# Fitting a nanobody to ribosomal protein bS6

How can a binder cover greasy side chains while accommodating the charges among them? That is the problem on this largely helical face of small ribosomal subunit protein bS6 from Desulfuromonas, where isoleucines lie among acidic and basic residues. Nothing here is measured: all structures and outcomes are computed predictions.

Target sequence: MRTYETIYIVHPEIVGDGYQAIVEKFKGILEGLKANVLKVDEWGTRKLAYPVKKQGRGTYVLMAYEAAADVIAELERRMRINENVIKFQTVLLENGYQETVPAAGETEGAEDVEEEVEDNE

Starting nanobody: EVQLVESGGGLVQPGGSLRLSCAASGFTLLAYHMAWFRQAPGKEREGVSGIDALKGRTYYADSVKGRFTISSDNAKNTVYLQMNSLRPEDTAVYYCARADDGGGDILRLRKDIYWGKGTLVTVSS

In silico complex, binder last:
């Protein structure tokens, strides 16, 4: 069991109940794969640094969770086939989950996090 | 627990109508593509109609276009298939199916489909 963080971007036209259904879907996928979901953080709709799948905006969701390594492959497979997820990226948190301290990194990281979202190609 | 419960099958004369229902639980319809498949005796299961409720898109096999209408009631988490102008060749077990959101053609058989138990439709004089 290791700690991971997955950020995914939902198509900006998906709002309301449809958006919530997507958030619930991916949280439920992790739970069904026996991951321990630590946090689901909804960052809202943001302007993208680069167009992704012809979109200049997207709705960001972050999930932090503990899981076996094989869970990541299945989660990302499910995200890759979802046409409403325009980009995603998973990183390993080598030091485990730590609640983010409000600090300079928080103000610096938003654009960099957006650029590191996976599968823009 | 994911469940798909079909209802509405039965015996009907040619030219008649039936409405099938698929009540879903354990997941939200908006997060998935839903479909109806059917299997006649001695034949492979085939896609009949599909719905992407999130995008408002519907799909039909050529053999049922103009006769069958798929719809959903998202508040009841239920998918419907209205079958009109029924023919003897429509006789089959009809299965409600949940598919992930389009790792391919919504009406194509795939290993990742979650199946209901089916409901029998018999069209005969």
């Amino acid at each position: 069991m290791r700690t991971y963080e997955t950020i995914y971007i939902v198509h900006p036209e998906i709002v309301g109940d449809g958006y919530q259904a997507i958030v619930e879907k991916f949280k439920g996928i992790l739970e069904g794969l026996k991951a321990n979901v630590l946090k689901v953080d909804e960052w809202g709709t943001r302007k993208l640094a680069y167009p992704v799948k012809k979109q200049g905006r997207g709705t960001y969701v972050l999930m932090a969770y503990e899981a076996a390594a094989d869970v990541i492959a299945e989660l990302e497979r499910r995200m890759r086939i979802n046409e409403n997820v325009i980009k995603f990226q998973t990183v390993l948190l080598e030091n485990g989950y730590q609640e983010t301290v409000p600090a300079a990194g928080e103000t610096e990281g938003a654009e960099d996090v957006e650029e590191e979202v996976e599968d823009n190609e | 627990e994911v469940q798909l419960v079909e209802s509405g099958g039965g015996l009907v004369q040619p030219g008649g109508s039936l409405r099938l229902s698929c009540a879903a639980s354990g997941f939200t319809l908006l997060a998935y593509h839903m479909a109806w498949f059917r299997q006649a005796p001695g034949k492979e299961r085939e896609g009949v109609s599909g719905i992407d409720a999130l995008k408002g898109r519907t799909y039909y096999a050529d053999s049922v276009k103009g006769r069958f209408t798929i719809s959903s009631d998202n508040a009841k988490n239920t998918v419907y298939l209205q079958m009109n102008s029924l023919r003897p060749e429509d006789t089959a077990v009809y299965y409600c199916a949940r598919a992930d959101d389009g790792g391919g053609d919504i009406l194509r058989l795939r290993k990742d489909i979650y199946w209901g138990k089916g409901t029998l439709v018999t069209v005969s004089s």

Numbering is sequential along each chain and follows no antibody scheme. Residues belong to the binder unless marked as the target's. Each mutant is built from and compared with the current lead, initially the starting nanobody.

## L30V and G103I

Problem: Could L30V with G103I boost binding?

Solution: No, predicted binding falls. In CDR1, L30 rests on target D17, whereas the shorter valine only grazes target A21. In CDR3, I103 loses the glycine's faint contact with target I81. Either substitution could be responsible.

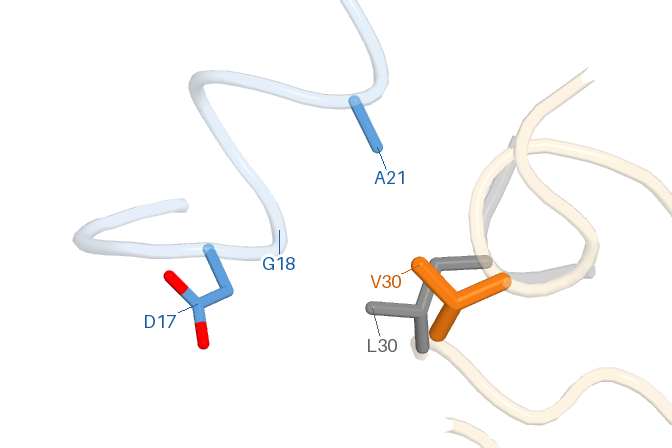
L30V near target D17, G18 and A21, with the old side chain gray, the new one orange and target residues blue. The close-ups each come from a single predicted structure, whose polar contacts are dashed; the discussion ignores those that don't recur across predictions.

## A31P and Y32L

Problem: Is the A31P, Y32L mutant worse at binding than the current lead?

Solution: Yes, it is predicted to be far worse, with no reliable placement on the target. A31 nestles against target A21 and K25, its backbone hydrogen bonding to K25, and Y32 also lies against that lysine. Proline may distort this backbone while leucine removes the aromatic face.

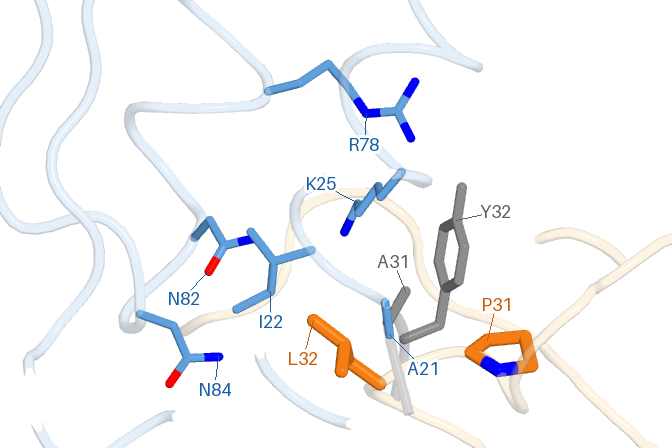
A31P and Y32L overlaid on the earlier pose, near target A21, I22 and K25.

## L30D and G103F

Problem: Do L30D and G103F tend to improve or spoil binding?

Solution: They spoil predicted binding badly, leaving the pose uncertain. Aspartate replaces a leucine touching target D17, inviting repulsion, while phenylalanine may crowd the loop near target I81. Their effects cannot be separated.

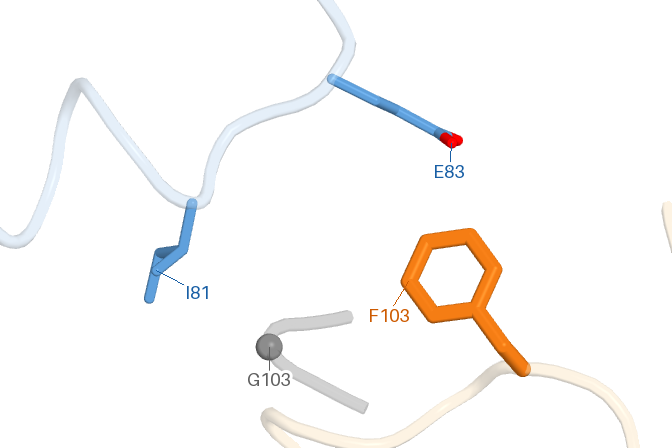
G103F overlaid on the earlier pose, near target I81 and E83.

## T28L and D101Y

Problem: Would the T28L, D101Y mutant lose its grip?

Solution: No, its modelled grip tightens, and it becomes the current lead. T28 touches target A21, and leucine extends that contact to target E24. Y101 gives up the aspartate's salt bridge to target K25 and hydrogen bond to target N82, lying instead against target N82 and E83. Broader packing may outweigh those losses, though neither substitution earns the credit alone.

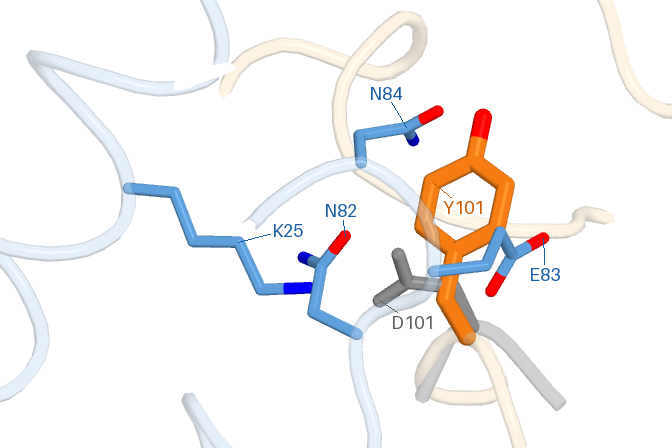
D101Y near target K25, N82, E83 and N84.

## L54N

Problem: How does L54N affect affinity?

Solution: Predicted affinity drops sharply. In CDR2, asparagine still meets target I14 and G18, as leucine does, and H33 even gains a hydrogen bond to target E83. The contacts alone do not explain the drop, but pressing a polar amide against a greasy patch is plausibly costly.

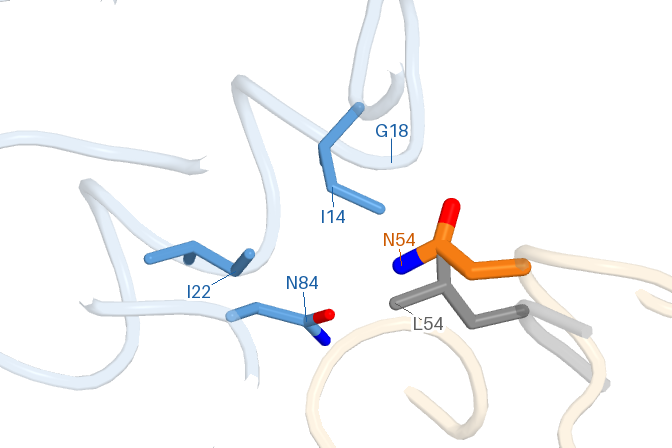
L54N near target I14, G18, I22 and N84.

## L54E

Problem: Does L54E make the binder stick better?

Solution: No, predicted binding is much worse, and no dependable pose emerges. Leucine's contact with target I14 and G18 is nonpolar, and a carboxylate would probably shed water there without compensation.

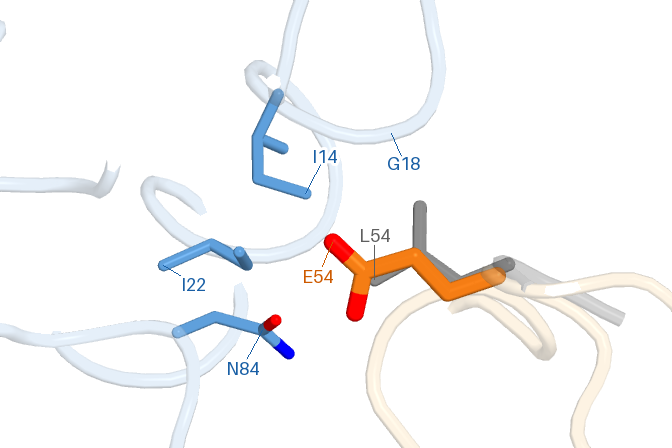
L54E overlaid on the earlier pose, near target I14, G18 and I22.

## Y32S

Problem: Could Y32S strengthen binding?

Solution: No, it is expected to weaken binding greatly, and the binder's position becomes uncertain. The tyrosine ring lies against the long side chain of target K25, which serine is probably too small to cover.

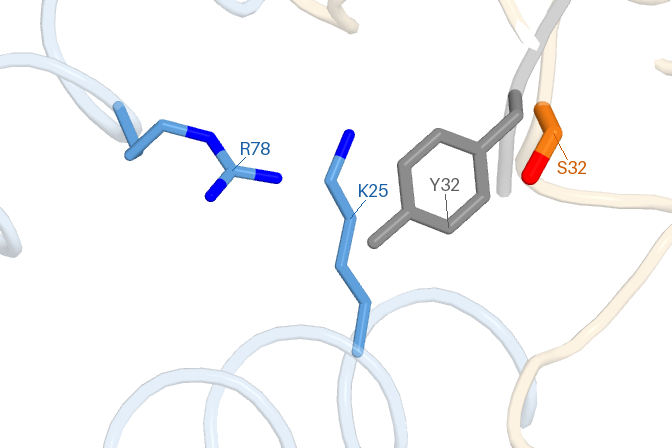
Y32S overlaid on the earlier pose, near target K25 and R78.

## L54W and K55R

Problem: Is the L54W, K55R mutant a poorer binder than the current lead?

Solution: Yes, far poorer in the prediction, with no trustworthy pose. Tryptophan may be too bulky for leucine's place against target I14 and G18. Arginine may also disturb the hydrogen bond from K55 to target N84.

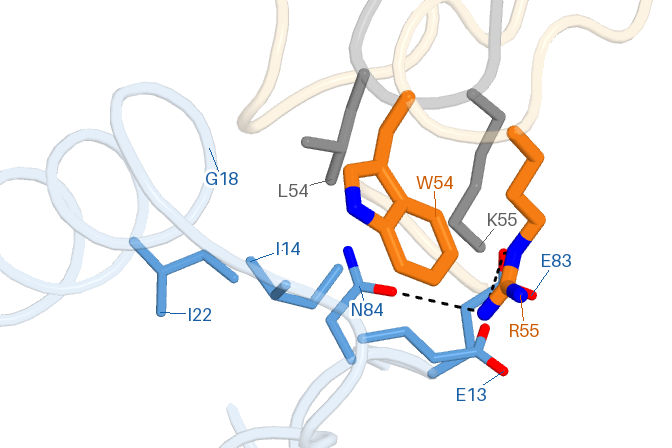
L54W and K55R near target I14, G18, E83 and N84.

## A31W

Problem: Does A31W help or harm binding?

Solution: It harms predicted binding severely, and the binder finds no convincing seat. Alanine fits close to target A21 and K25, so a large indole probably forces CDR1 away from the helix and its backbone hydrogen bond.

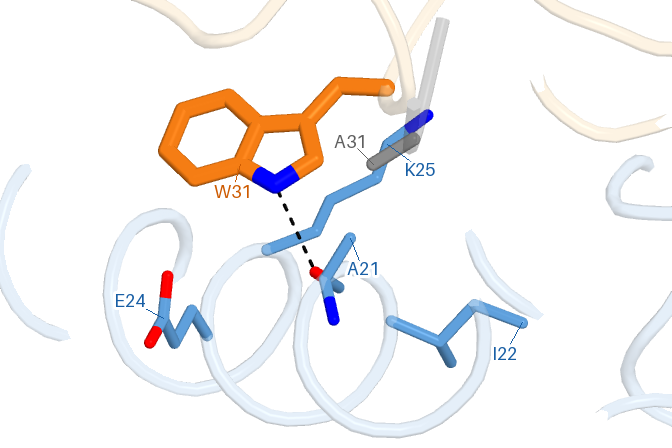
A31W near target A21, I22, E24 and K25.

## D100W

Problem: Would D100W loosen the binder's grip?

Solution: Yes, the modelled grip loosens greatly, leaving no credible pose. In CDR3, D100 forms salt bridges with target K25 and R78. Tryptophan cannot balance those positive charges and may not fit between them.

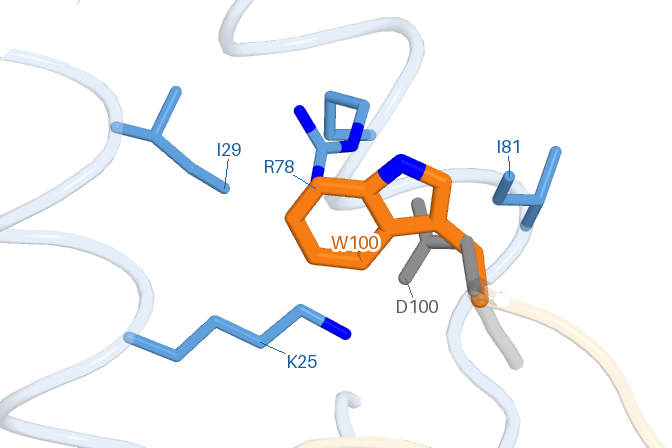
D100W overlaid on the earlier pose, near target K25, I29, R78 and I81.

## Y32W and Y101E

Problem: What do Y32W and Y101E do to affinity?

Solution: Computed affinity increases, and both join the current lead. W32 keeps tyrosine's contact with target K25 and also reaches target I29, while A31 now meets target I22. E101 trades tyrosine's packing on target N82 and E83 for a hydrogen bond to target N84, despite approaching the like charge of E83. The wider ring, the new bond or both may help.

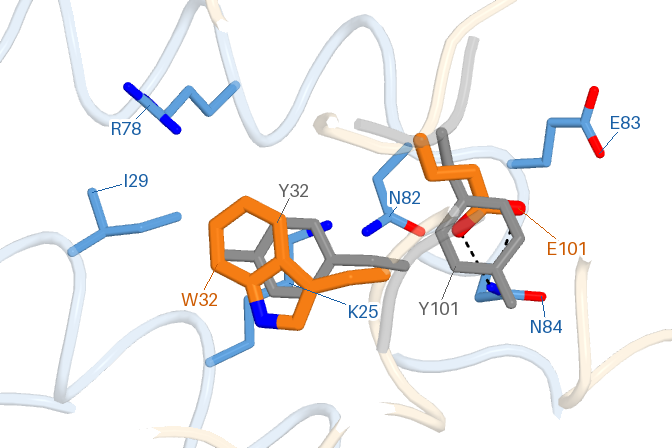
Y32W and Y101E near target K25, I29, N82, E83 and N84.

## W32E and E101H

Problem: Do W32E and E101H make the binder hold on better?

Solution: No, predicted binding is much worse. E32 forms a salt bridge with target K25 but loses tryptophan's packing there and on target I29. H101 gives up the bond to target N84 and only brushes target I81. Target K25 also loses its bonds to A31 and D100, and D100 picks up target R77. The new ion pairs apparently cannot repay this disruption.

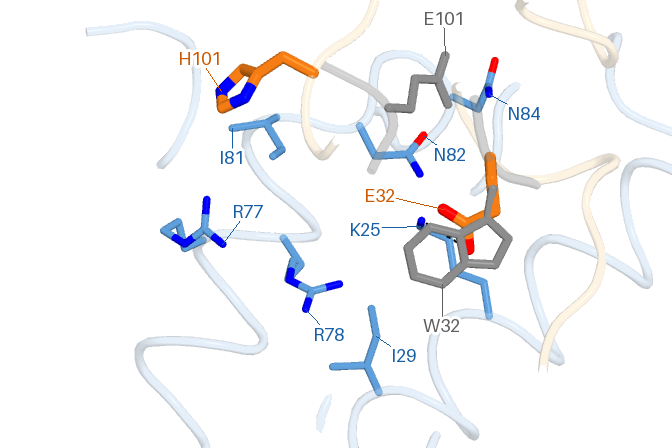
W32E and E101H near target K25, I29, I81 and N84.

## I113D

Problem: Could I113D boost binding?

Solution: Yes, predicted binding improves, and I113D is carried forward. Neither residue at this CDR3 position touches the target steadily, and neighbouring D112 comes near the like charge of target E74. These contacts do not explain the gain, which might arise through loop shape or overall charge.

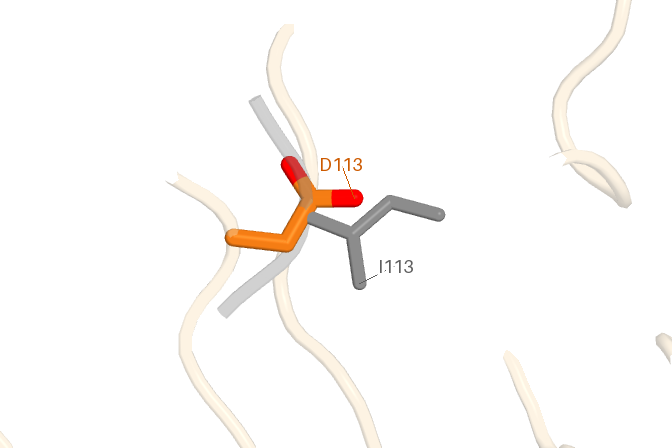
I113D, with no target residue close enough to draw.

## D105S

Problem: Is the D105S mutant worse at binding than the current lead?

Solution: No, it is predicted to be about equivalent, and the lead keeps D105. Neither side chain makes lasting target contact, which may explain the tolerance.

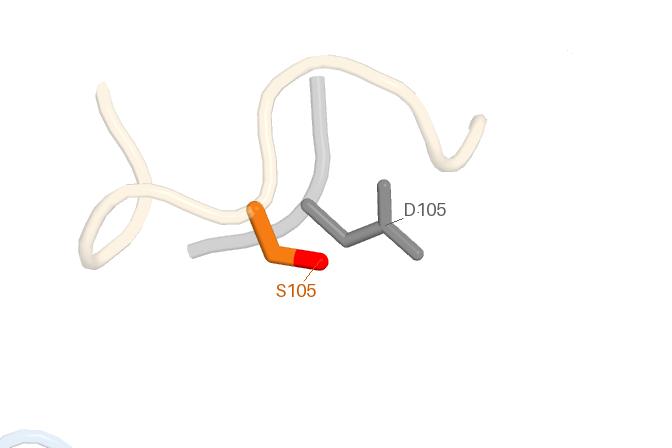
D105S, with no target residue nearby.

## D52K and D105S

Problem: Do D52K and D105S improve or spoil binding?

Solution: They seem to do neither in the prediction, so the lead stands. D52K removes an acid near target E83, but lysine finds no steady partner and R57 loses its salt bridge to E83. These effects may cancel, since S105 again stays clear of the target and changes little alone.

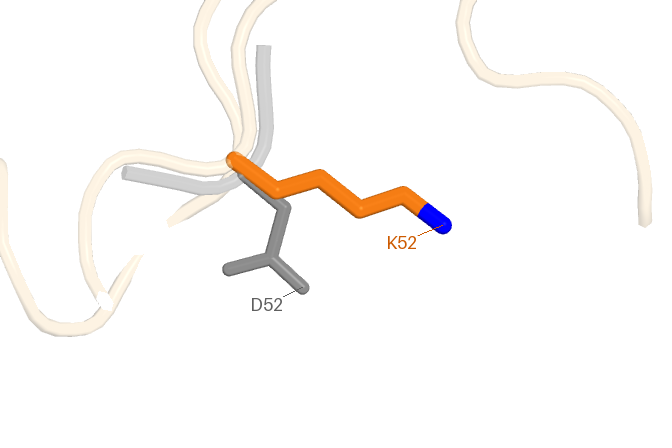
D52K, with no target residue close enough to show.

## L29I and H33N

Problem: Would the L29I, H33N mutant lose its grip?

Solution: Yes, its modelled grip loosens. Neither position holds a steady target contact before or after, and L30 gains one with target A21. The contacts leave the loss unexplained, though either original residue may support the shape of CDR1.

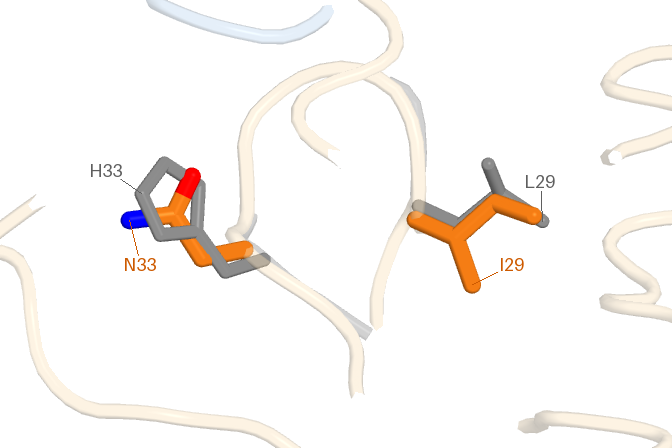
L29I and H33N, with no target residue in drawing range.

## L54T

Problem: What is the effect of L54T on affinity?

Solution: Expected affinity decreases steeply. L54 now sits against target I14 and I22, whereas threonine only skims target I14 and N84, and K55 loses its hydrogen bond to N84. Threonine is probably too short and polar to fill the space.

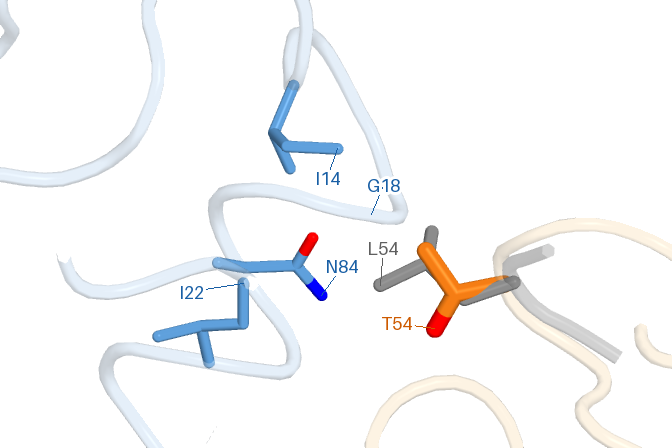
L54T near target I14, G18, I22 and N84.

## L28T and W32Y

Problem: Do L28T and W32Y make the binder stick better?

Solution: No, predicted binding is far worse. Restoring these starting residues keeps their contacts with target A21 and K25 but forfeits those with target E24 and I29, and A31 leaves target I22. Although CDR3 gains packing on target R78 and I81, at least one of the larger CDR1 side chains appears important.

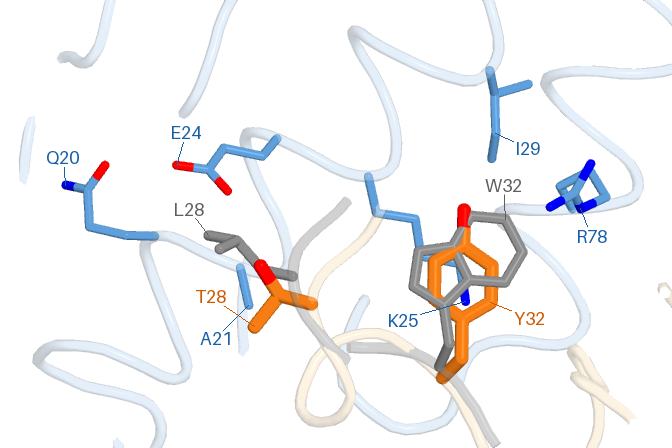
L28T and W32Y near target A21, E24, K25 and I29.

## What this target wants

The best design carries T28L, Y32W, D101E and I113D. It is predicted to bind far better than the start, with a confidently modelled interface.

Final nanobody: EVQLVESGGGLVQPGGSLRLSCAASGFLLLAWHMAWFRQAPGKEREGVSGIDALKGRTYYADSVKGRFTISSDNAKNTVYLQMNSLRPEDTAVYYCARADEGGGDILRLRKDDYWGKGTLVTVSS

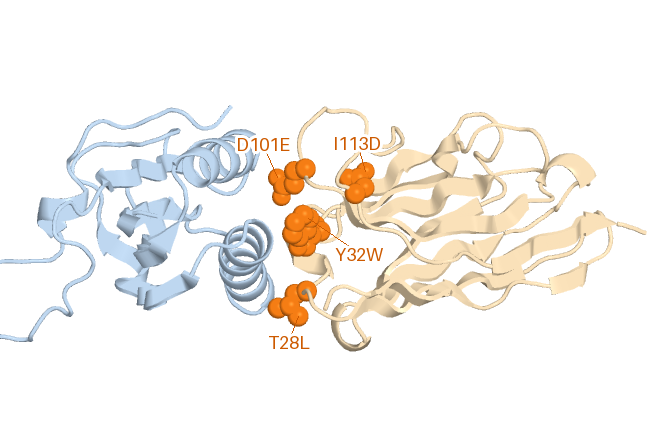
The final complex, with the target pale blue, the binder pale orange and side chains that differ from the start as orange spheres.

The predictions favor close nonpolar coverage of the target helix running from D17 to I29. That means leucines at binder positions 28 and 30, a small alanine at 31 with its backbone bond to target K25, and a broad aromatic at 32, with tryptophan reaching target I29. Position 54 favors leucine against target I14 and I22.

Polar contacts complete the modelled interface. D100 pairs with target K25 and R78, D112 with target R78, and R57 with target E83, while K55 and E101 hydrogen bond to target N84. Position 101 appears more adaptable than 100, and aspartate at 113 is favored without an evident contact.

The predictions argue against bulk at 31, tryptophan at 100, serine at 32, and polar or charged residues at 54. They also discourage giving up aromatic packing merely to gain a salt bridge, although that evidence comes from paired substitutions.